The starting design is a 93-residue helical minibinder that lays its third helix along the target, a coiled coil domain-containing protein from Gemmatimonadota. None of these binders has been made or tested, and both the structures and the binding effects are predictions.

Target: MDWKAKFQDVLTDLERERDELRVRMHLAKAEARDELAKLDEKLDELRFRAGAARTEAKSAMGEIGEAAGRLADEIREGYDRVRKTL

Starting design: SDEERVIERRIRKLRERLRELERMMEEGAPIEEQMRFARRAIAIARELMRRIKNTSDPEFAEELEIIGDGLLFKLNVIRIYLDERARRERRNR

Computed backbone of the complex, before any changes:
């Protein structure tokens, strides 16, 4: 199984959702725009960890996976909250 | 030692769980079943990592930590991937 490709697929899907929400944002309340901006920072961190997984020694991989899981969960939950305000 | 034998057996079983999860994905088992299986396997991997870190033989721990870390990474990537697929399918209905 190509694990890096699976990781990249998740990033691609989340980035598409971010772009969709950004298009709708000009109609949103300030609170929703602020939350989306904070989620952009979490998505940037997730992208960084996906790149690190490509180059890291095997001994760091478990920590990368666990951190990625937490970030993905936070981003998805955040996007769900933002979507509910639109 | 007895602890070392237990840890080695649990690593073998964790590898078997990963292979079964990969088969479930290939065969198109219901995604909720795949997700439950992945989450259970992750819980087992986390407990195994705690046991490895608490072993009294640091050389034994270092080698098994690398193996367990790799398995935990793969299981996390699968769980993240499955969760996103399930969420995406819900949105597209």
């Amino acid at each position: 199984m190509d694990w890096k490709a699976k990781f990249q697929d998740v990033l691609t899907d989340l980035e598409r959702e971010r772009d969709e929400l950004r298009v709708r944002m000009h109609l949103a309340k300030a609170e929703a725009r602020d939350e989306l901006a904070k989620l952009d920072e979490k998505l940037d961190e997730l992208r960084f960890r996906a790149g690190a997984a490509r180059t890291e020694a095997k001994s760091a991989m478990g920590e990368i996976g666990e951190a990625a899981g937490r970030l993905a969960d936070e981003i998805r939950e955040g996007y769900d909250r933002v979507r509910k305000t639109l | 030692s007895d602890e070392e034998r237990v840890i080695e057996r649990r690593i073998r079983k964790l590898r078997e769980r990963l292979r079964e999860l990969e088969r479930m994905m290939e065969e198109g088992a219901p995604i909720e079943e795949q997700m439950r299986f992945a989450r259970r396997a992750i819980a087992i991997a986390r407990e195994l990592m705690r046991r490895i870190k608490n072993t009294s033989d640091p050389e034994f721990a270092e080698e098994l930590e690398i193996i367990g870390d790799g398995l935990l990474f793969k299981l996390n990537v699968i769980r993240i991937y499955l969760d996103e697929r399930a969420r995406r399918e819900r949105r597209n209905r």

On that helix, binder F73, V77, I80 and Y81 cover a largely nonpolar strip that includes target W3, V10, M61 and A68, while the charged end of the helix faces target D13, E17 and R76. From the first helix, binder E22 and M25 reach target M1, and from the second, R46 forms a salt bridge with target E66. Each variant is compared with the reference, the best design so far, beginning with this one.

Following S56E+N76S, the target is predicted to be bound worse than by the reference. Binder position 56 lies in a loop and makes no lasting contact in either form. On the third helix, S76 still touches target G65 but loses the asparagine's hydrogen bond to target E66. That loss is the likelier cause, though the substitutions are not separated.

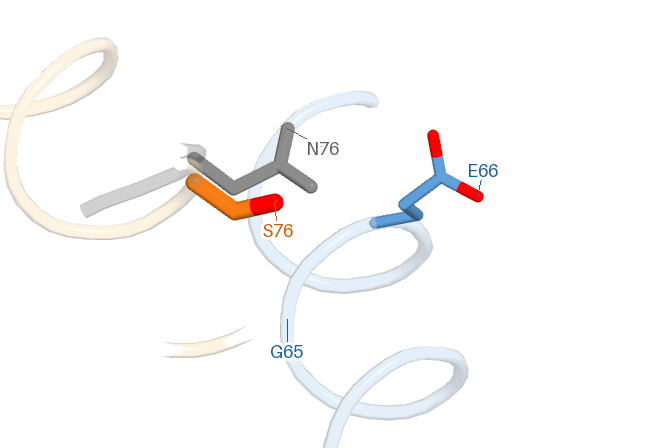
N76S beside target G65 and E66, with the old side chain gray, the new one orange and target residues blue. The close-ups each come from a single predicted structure, whose polar contacts are dashed; the text follows the consensus of the predictions, so the two can differ.

Judged against the reference, L18M confers little change in predicted binding. Leucine on the binder's first helix only grazes target W3, and methionine rests against it more fully, to no evident benefit. L18 stays.

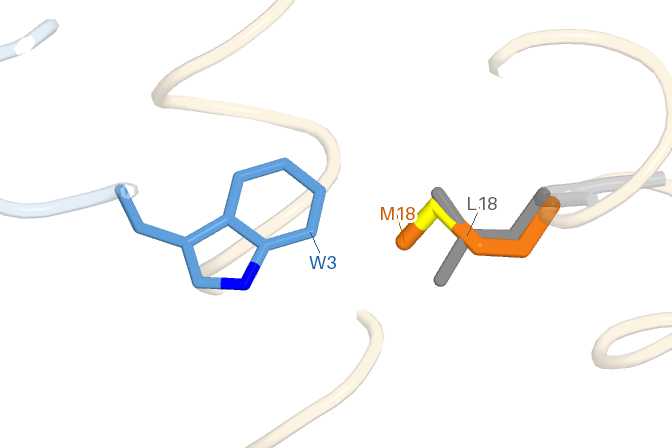
L18M beside target W3.

If D69Y+F73M is made, the binder is expected to bind far worse, and it cannot be placed reliably on the target. Binder D69 lies against target G62, and F73 against target A53 and M61. A bulky tyrosine may not fit so near the backbone, or methionine may replace the flat ring poorly; either could be responsible.

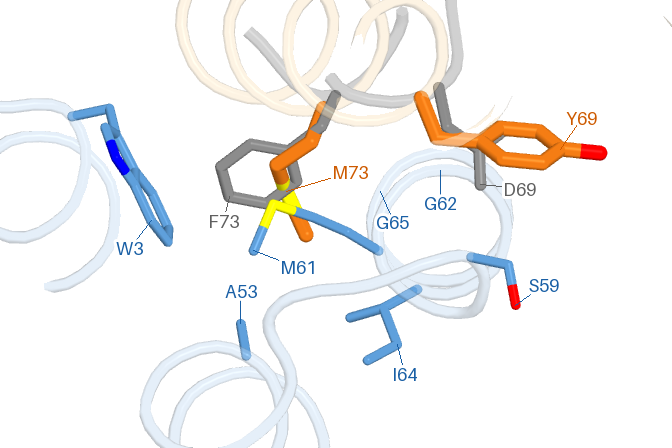
D69Y+F73M with target W3, A53, S59, M61, G62, I64 and G65.

Following R87H, predicted binding improves, and this variant becomes the reference. Near the end of the binder's third helix, arginine forms salt bridges with target E17 and D80 but also sits close to positive target R76 and R83. Histidine gives up those bridges and hydrogen-bonds to target R76. A compact, mostly neutral side chain may suit this patch of mixed charge better.

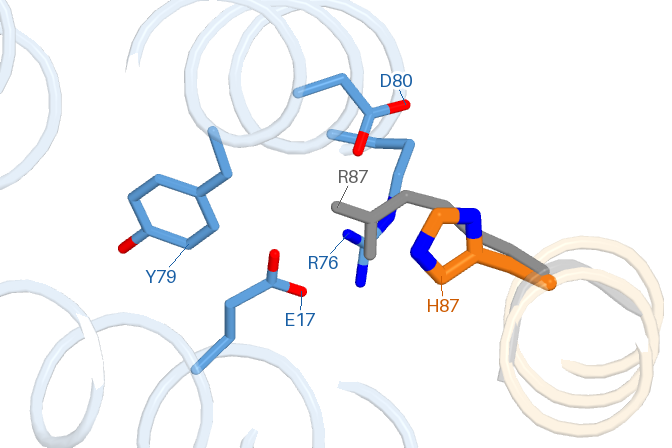
R87H with target E17, R76, Y79 and D80.

Against the new reference, Y81M confers diminished predicted binding. The binder's tyrosine spans target K6 and D9, whereas methionine keeps only K6, and nearby contacts with target M1 and F7 also slip. The broad ring probably covers this stretch of helix better.

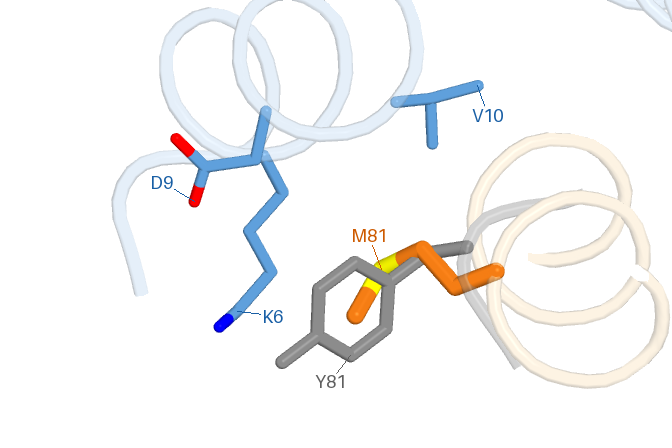
Y81M with target K6, D9 and V10.

With N76Y, the binder is expected to bind worse. Tyrosine still lies against target G65 and E66 but lacks the hydrogen bond to E66. Both a smaller and a larger replacement have now lost that bond, suggesting that asparagine has the right reach.

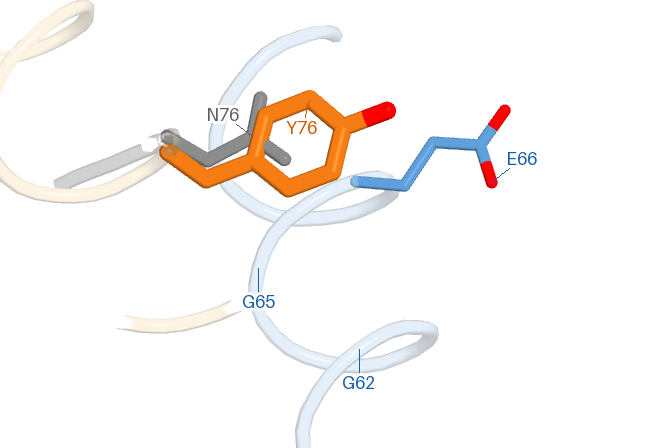
N76Y with target G62, G65 and E66.

Following E22R, the target is predicted to be bound far worse, and no dependable arrangement of the complex emerges. Binder E22 sits against target M1 and W3. Reversing the charge beside the target's amino terminus could be unfavorable, but there are no new contacts with which to check that idea.

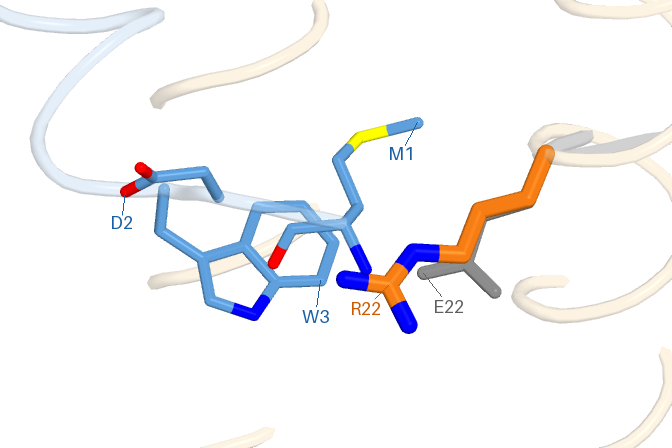
E22R laid onto the earlier design's pose, with target M1, D2 and W3.

L72K confers greatly diminished predicted binding. Binder L72 rests against target E66, so lysine might seem to offer a salt bridge. Instead, the binder docks differently and K72 has no consistent partner. The original placement seems to need a nonpolar side chain here.

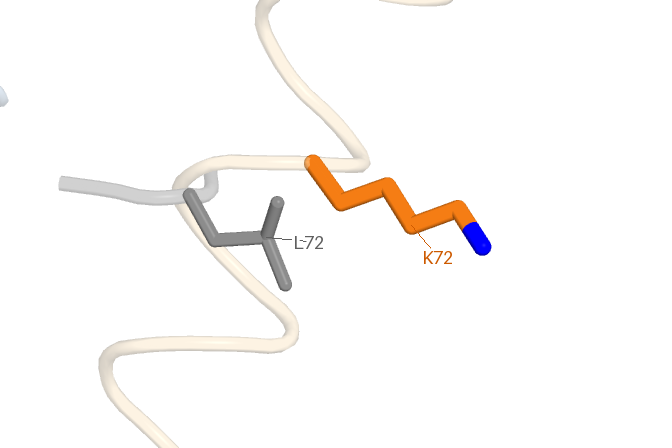
L72K, with the old binder laid onto the new pose and no target residue near enough to draw.

If E84Q+H87L is made, the binder is expected to bind worse. Binder Q84 escapes the repulsion from target D13 but trades a salt bridge with target R76 for a hydrogen bond. L87 touches the same arginine without histidine's hydrogen bond. The weaker polar hold on target R76 may matter, but neither substitution can be blamed alone.

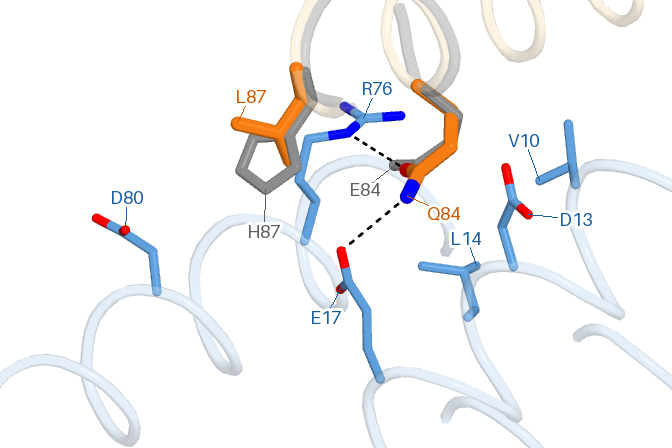
E84Q+H87L with target V10, D13, L14, E17, R76 and D80.

Following R46M, predicted binding falls sharply. The arginine on the binder's second helix pairs with target E66, which methionine hardly reaches and cannot complement in charge. This salt bridge appears to be an important anchor.

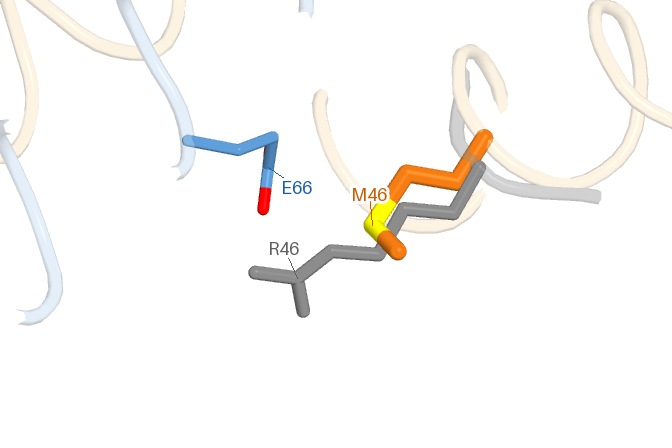
R46M beside target E66.

Judged against the reference, D69S confers improved predicted binding, and it is carried forward. Where the binder's aspartate simply rests against target G62, serine hydrogen-bonds to the backbone of target S59, M61 and G62, and its own backbone also bonds to G62. A small hydroxyl side chain probably lets the chains approach closely, which would also fit the earlier result with tyrosine.

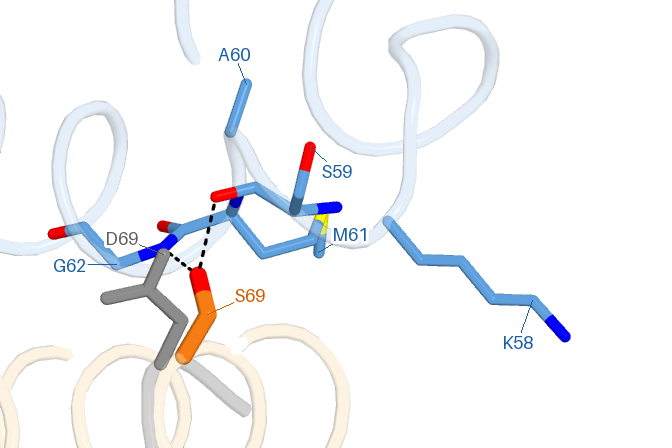
D69S with target K58, S59, A60, M61 and G62.

If E84K is made, the binder is expected to bind worse. Lysine touches target D13, but the glutamate's salt bridge with target R76 and contact with target L14 disappear, as does binder H87's hydrogen bond to R76. Facing both an acid and a base, a reversed charge may just exchange one conflict for another.

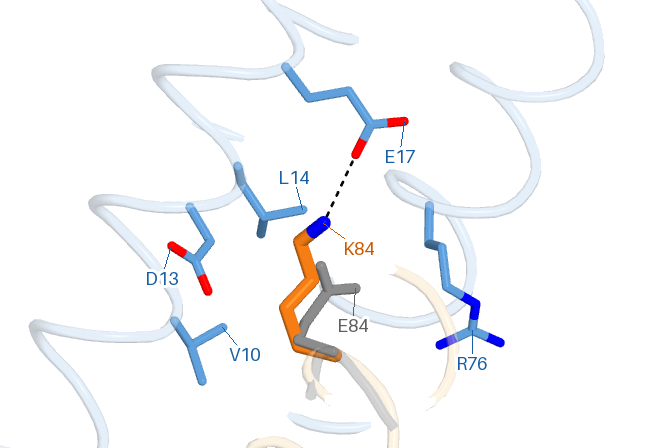
E84K with target V10, D13, L14, E17 and R76.

Following I66D, the target is predicted to be bound better, giving a new reference. Isoleucine, early in the binder's third helix, leans on target K58 and S59. Aspartate keeps the K58 contact and hydrogen-bonds to the backbone of S59, while binder S69 gains a bond to the backbone of K58. This polar edge seems to reward hydrogen bonding over hydrocarbon bulk.

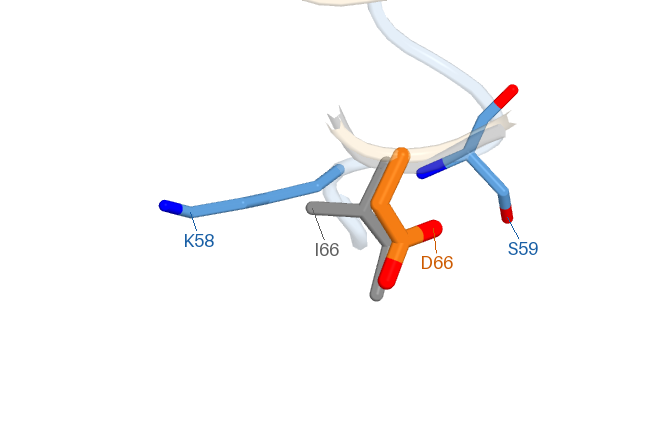
I66D with target K58 and S59.

L72V confers essentially no change in predicted binding, so leucine remains. Valine touches target G62 and E66 just as leucine does. Together with the lysine result, this suggests that nonpolar character matters more here than exact size.

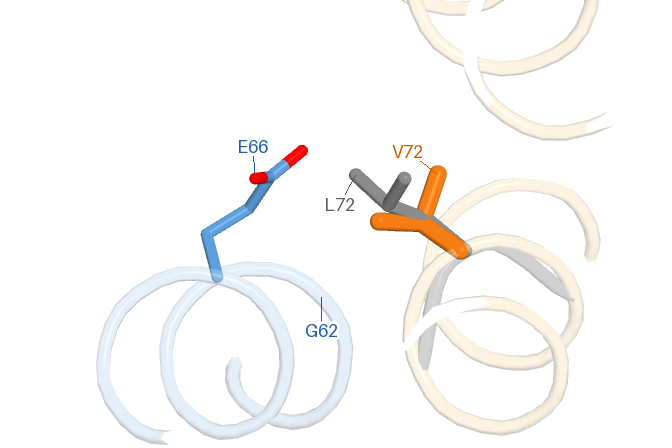
L72V with target G62 and E66.

With E22L, the binder is expected to bind far worse, and its placement again becomes uncertain. Leucine might look suited to target M1 and W3, yet it fares like arginine. Both remove the binder's carboxylate, which may help the pose or the binder's own fold; the contacts do not reveal why it matters.

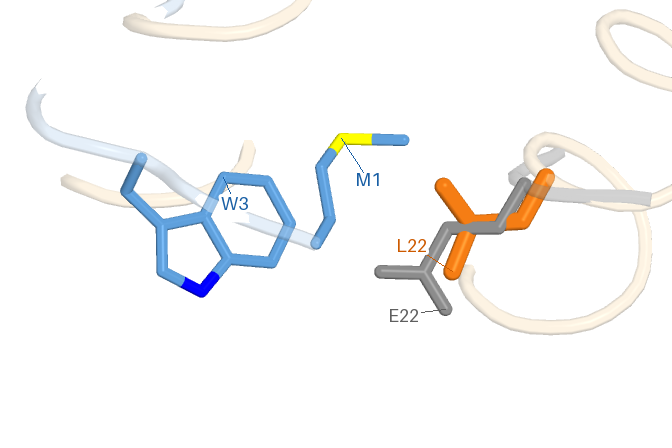
E22L laid onto the earlier design's pose, with target M1 and W3.

Following G70Q+E84S, predicted binding improves, and both substitutions enter the reference. Binder G70 only brushes target M61, whereas glutamine reaches target K58. Binder S84 gives up the salt bridge with target R76 but hydrogen-bonds to both D13 and R76 of the target, as a hydroxyl can by donating and accepting. Either substitution, or both, could supply the gain.

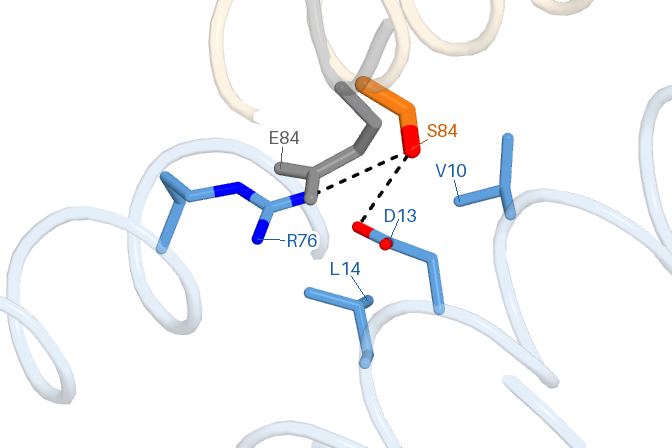
E84S with target V10, D13, L14 and R76.

Judged against the reference, Q70E+H87F leaves predicted binding about the same and is not kept. Binder E70 maintains the contact with target K58. F87 lies against target E17 and R76, but loses histidine's hydrogen bonds to those residues and to target D80. Ring contact may compensate, or the two substitutions may offset each other.

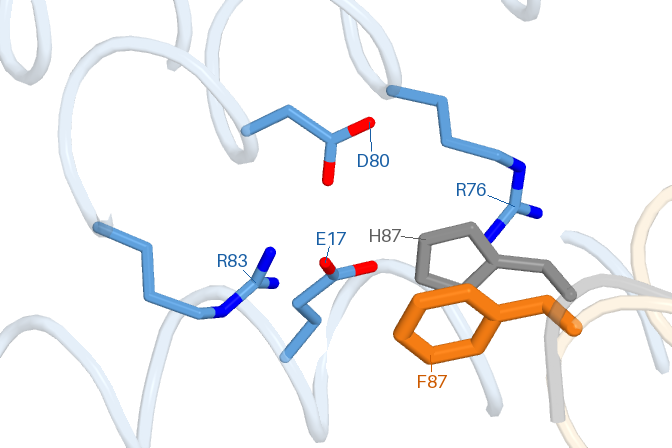
H87F with target E17, R76, D80 and R83.

If I78V+D83N is made, the binder is expected to bind about equally well, and the reference stands. Binder position 78 shifts its contact from target K6 to W3. N83 removes a negative charge near target D73 but scarcely touches that residue or target R76. Relieving this apparent repulsion brings no net gain in this pairing.

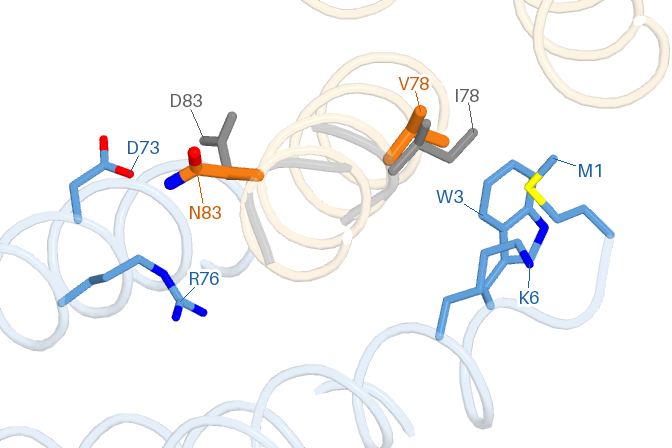
I78V+D83N with target M1, W3, K6, D73 and R76.

Following I80V+S84A, the target is predicted to be bound worse. The shorter binder V80 keeps target V10 but loses target G69 and A72, and A84 cannot make serine's hydrogen bonds to target D13 and R76. Both losses are plausible causes, and their shares are unknown.

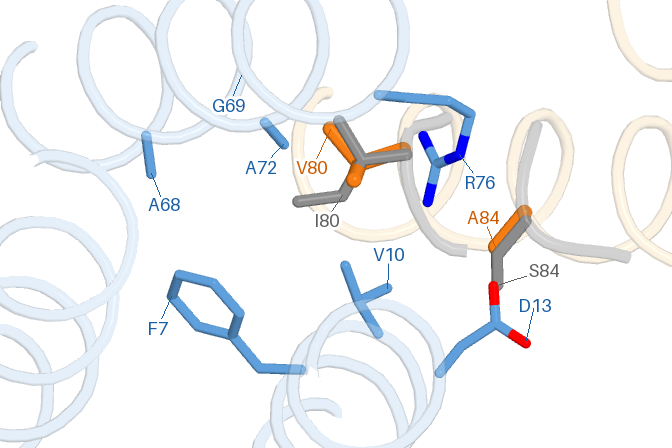
I80V+S84A with target F7, V10, D13, A68, G69, A72 and R76.

The best design overall carries I66D+D69S+G70Q+E84S+R87H. It is predicted to bind far better than the starting design, and its interface is modelled with confidence.

Final design: SDEERVIERRIRKLRERLRELERMMEEGAPIEEQMRFARRAIAIARELMRRIKNTSDPEFAEELEDIGSQLLFKLNVIRIYLDSRAHRERRNR

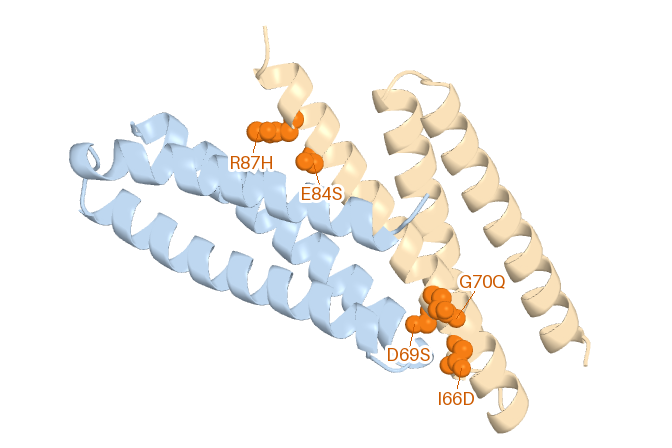
The final complex, with the target pale blue, the binder pale orange and the side chains that differ from the start as orange spheres.

The predictions favor a binder with a nonpolar center and well-fitted polar groups at either end. In the center, binder F73, V77 and I80 cover target W3, F7, V10, M61 and their neighbors, although none of the three is varied alone. Beside them, position 81 prefers tyrosine to methionine, and position 72 accepts leucine or valine. Target E66 is best met by binder R46's salt bridge and N76's hydrogen bond.

At one end, the target backbone from K58 to G62 favors short hydrogen-bonding side chains, binder D66 and S69, with Q70 alongside. At the other, the mixed charges of target D13, E17, R76 and D80 are suited by binder S84 and H87, though the serine's benefit is not isolated and a variant with phenylalanine at 87 holds level.

The predictions argue against removing binder R46, placing lysine at 72 or 84, resizing N76 and, less certainly, adding bulk at 69. They also strongly favor keeping binder E22, even though it is not among the final contacts.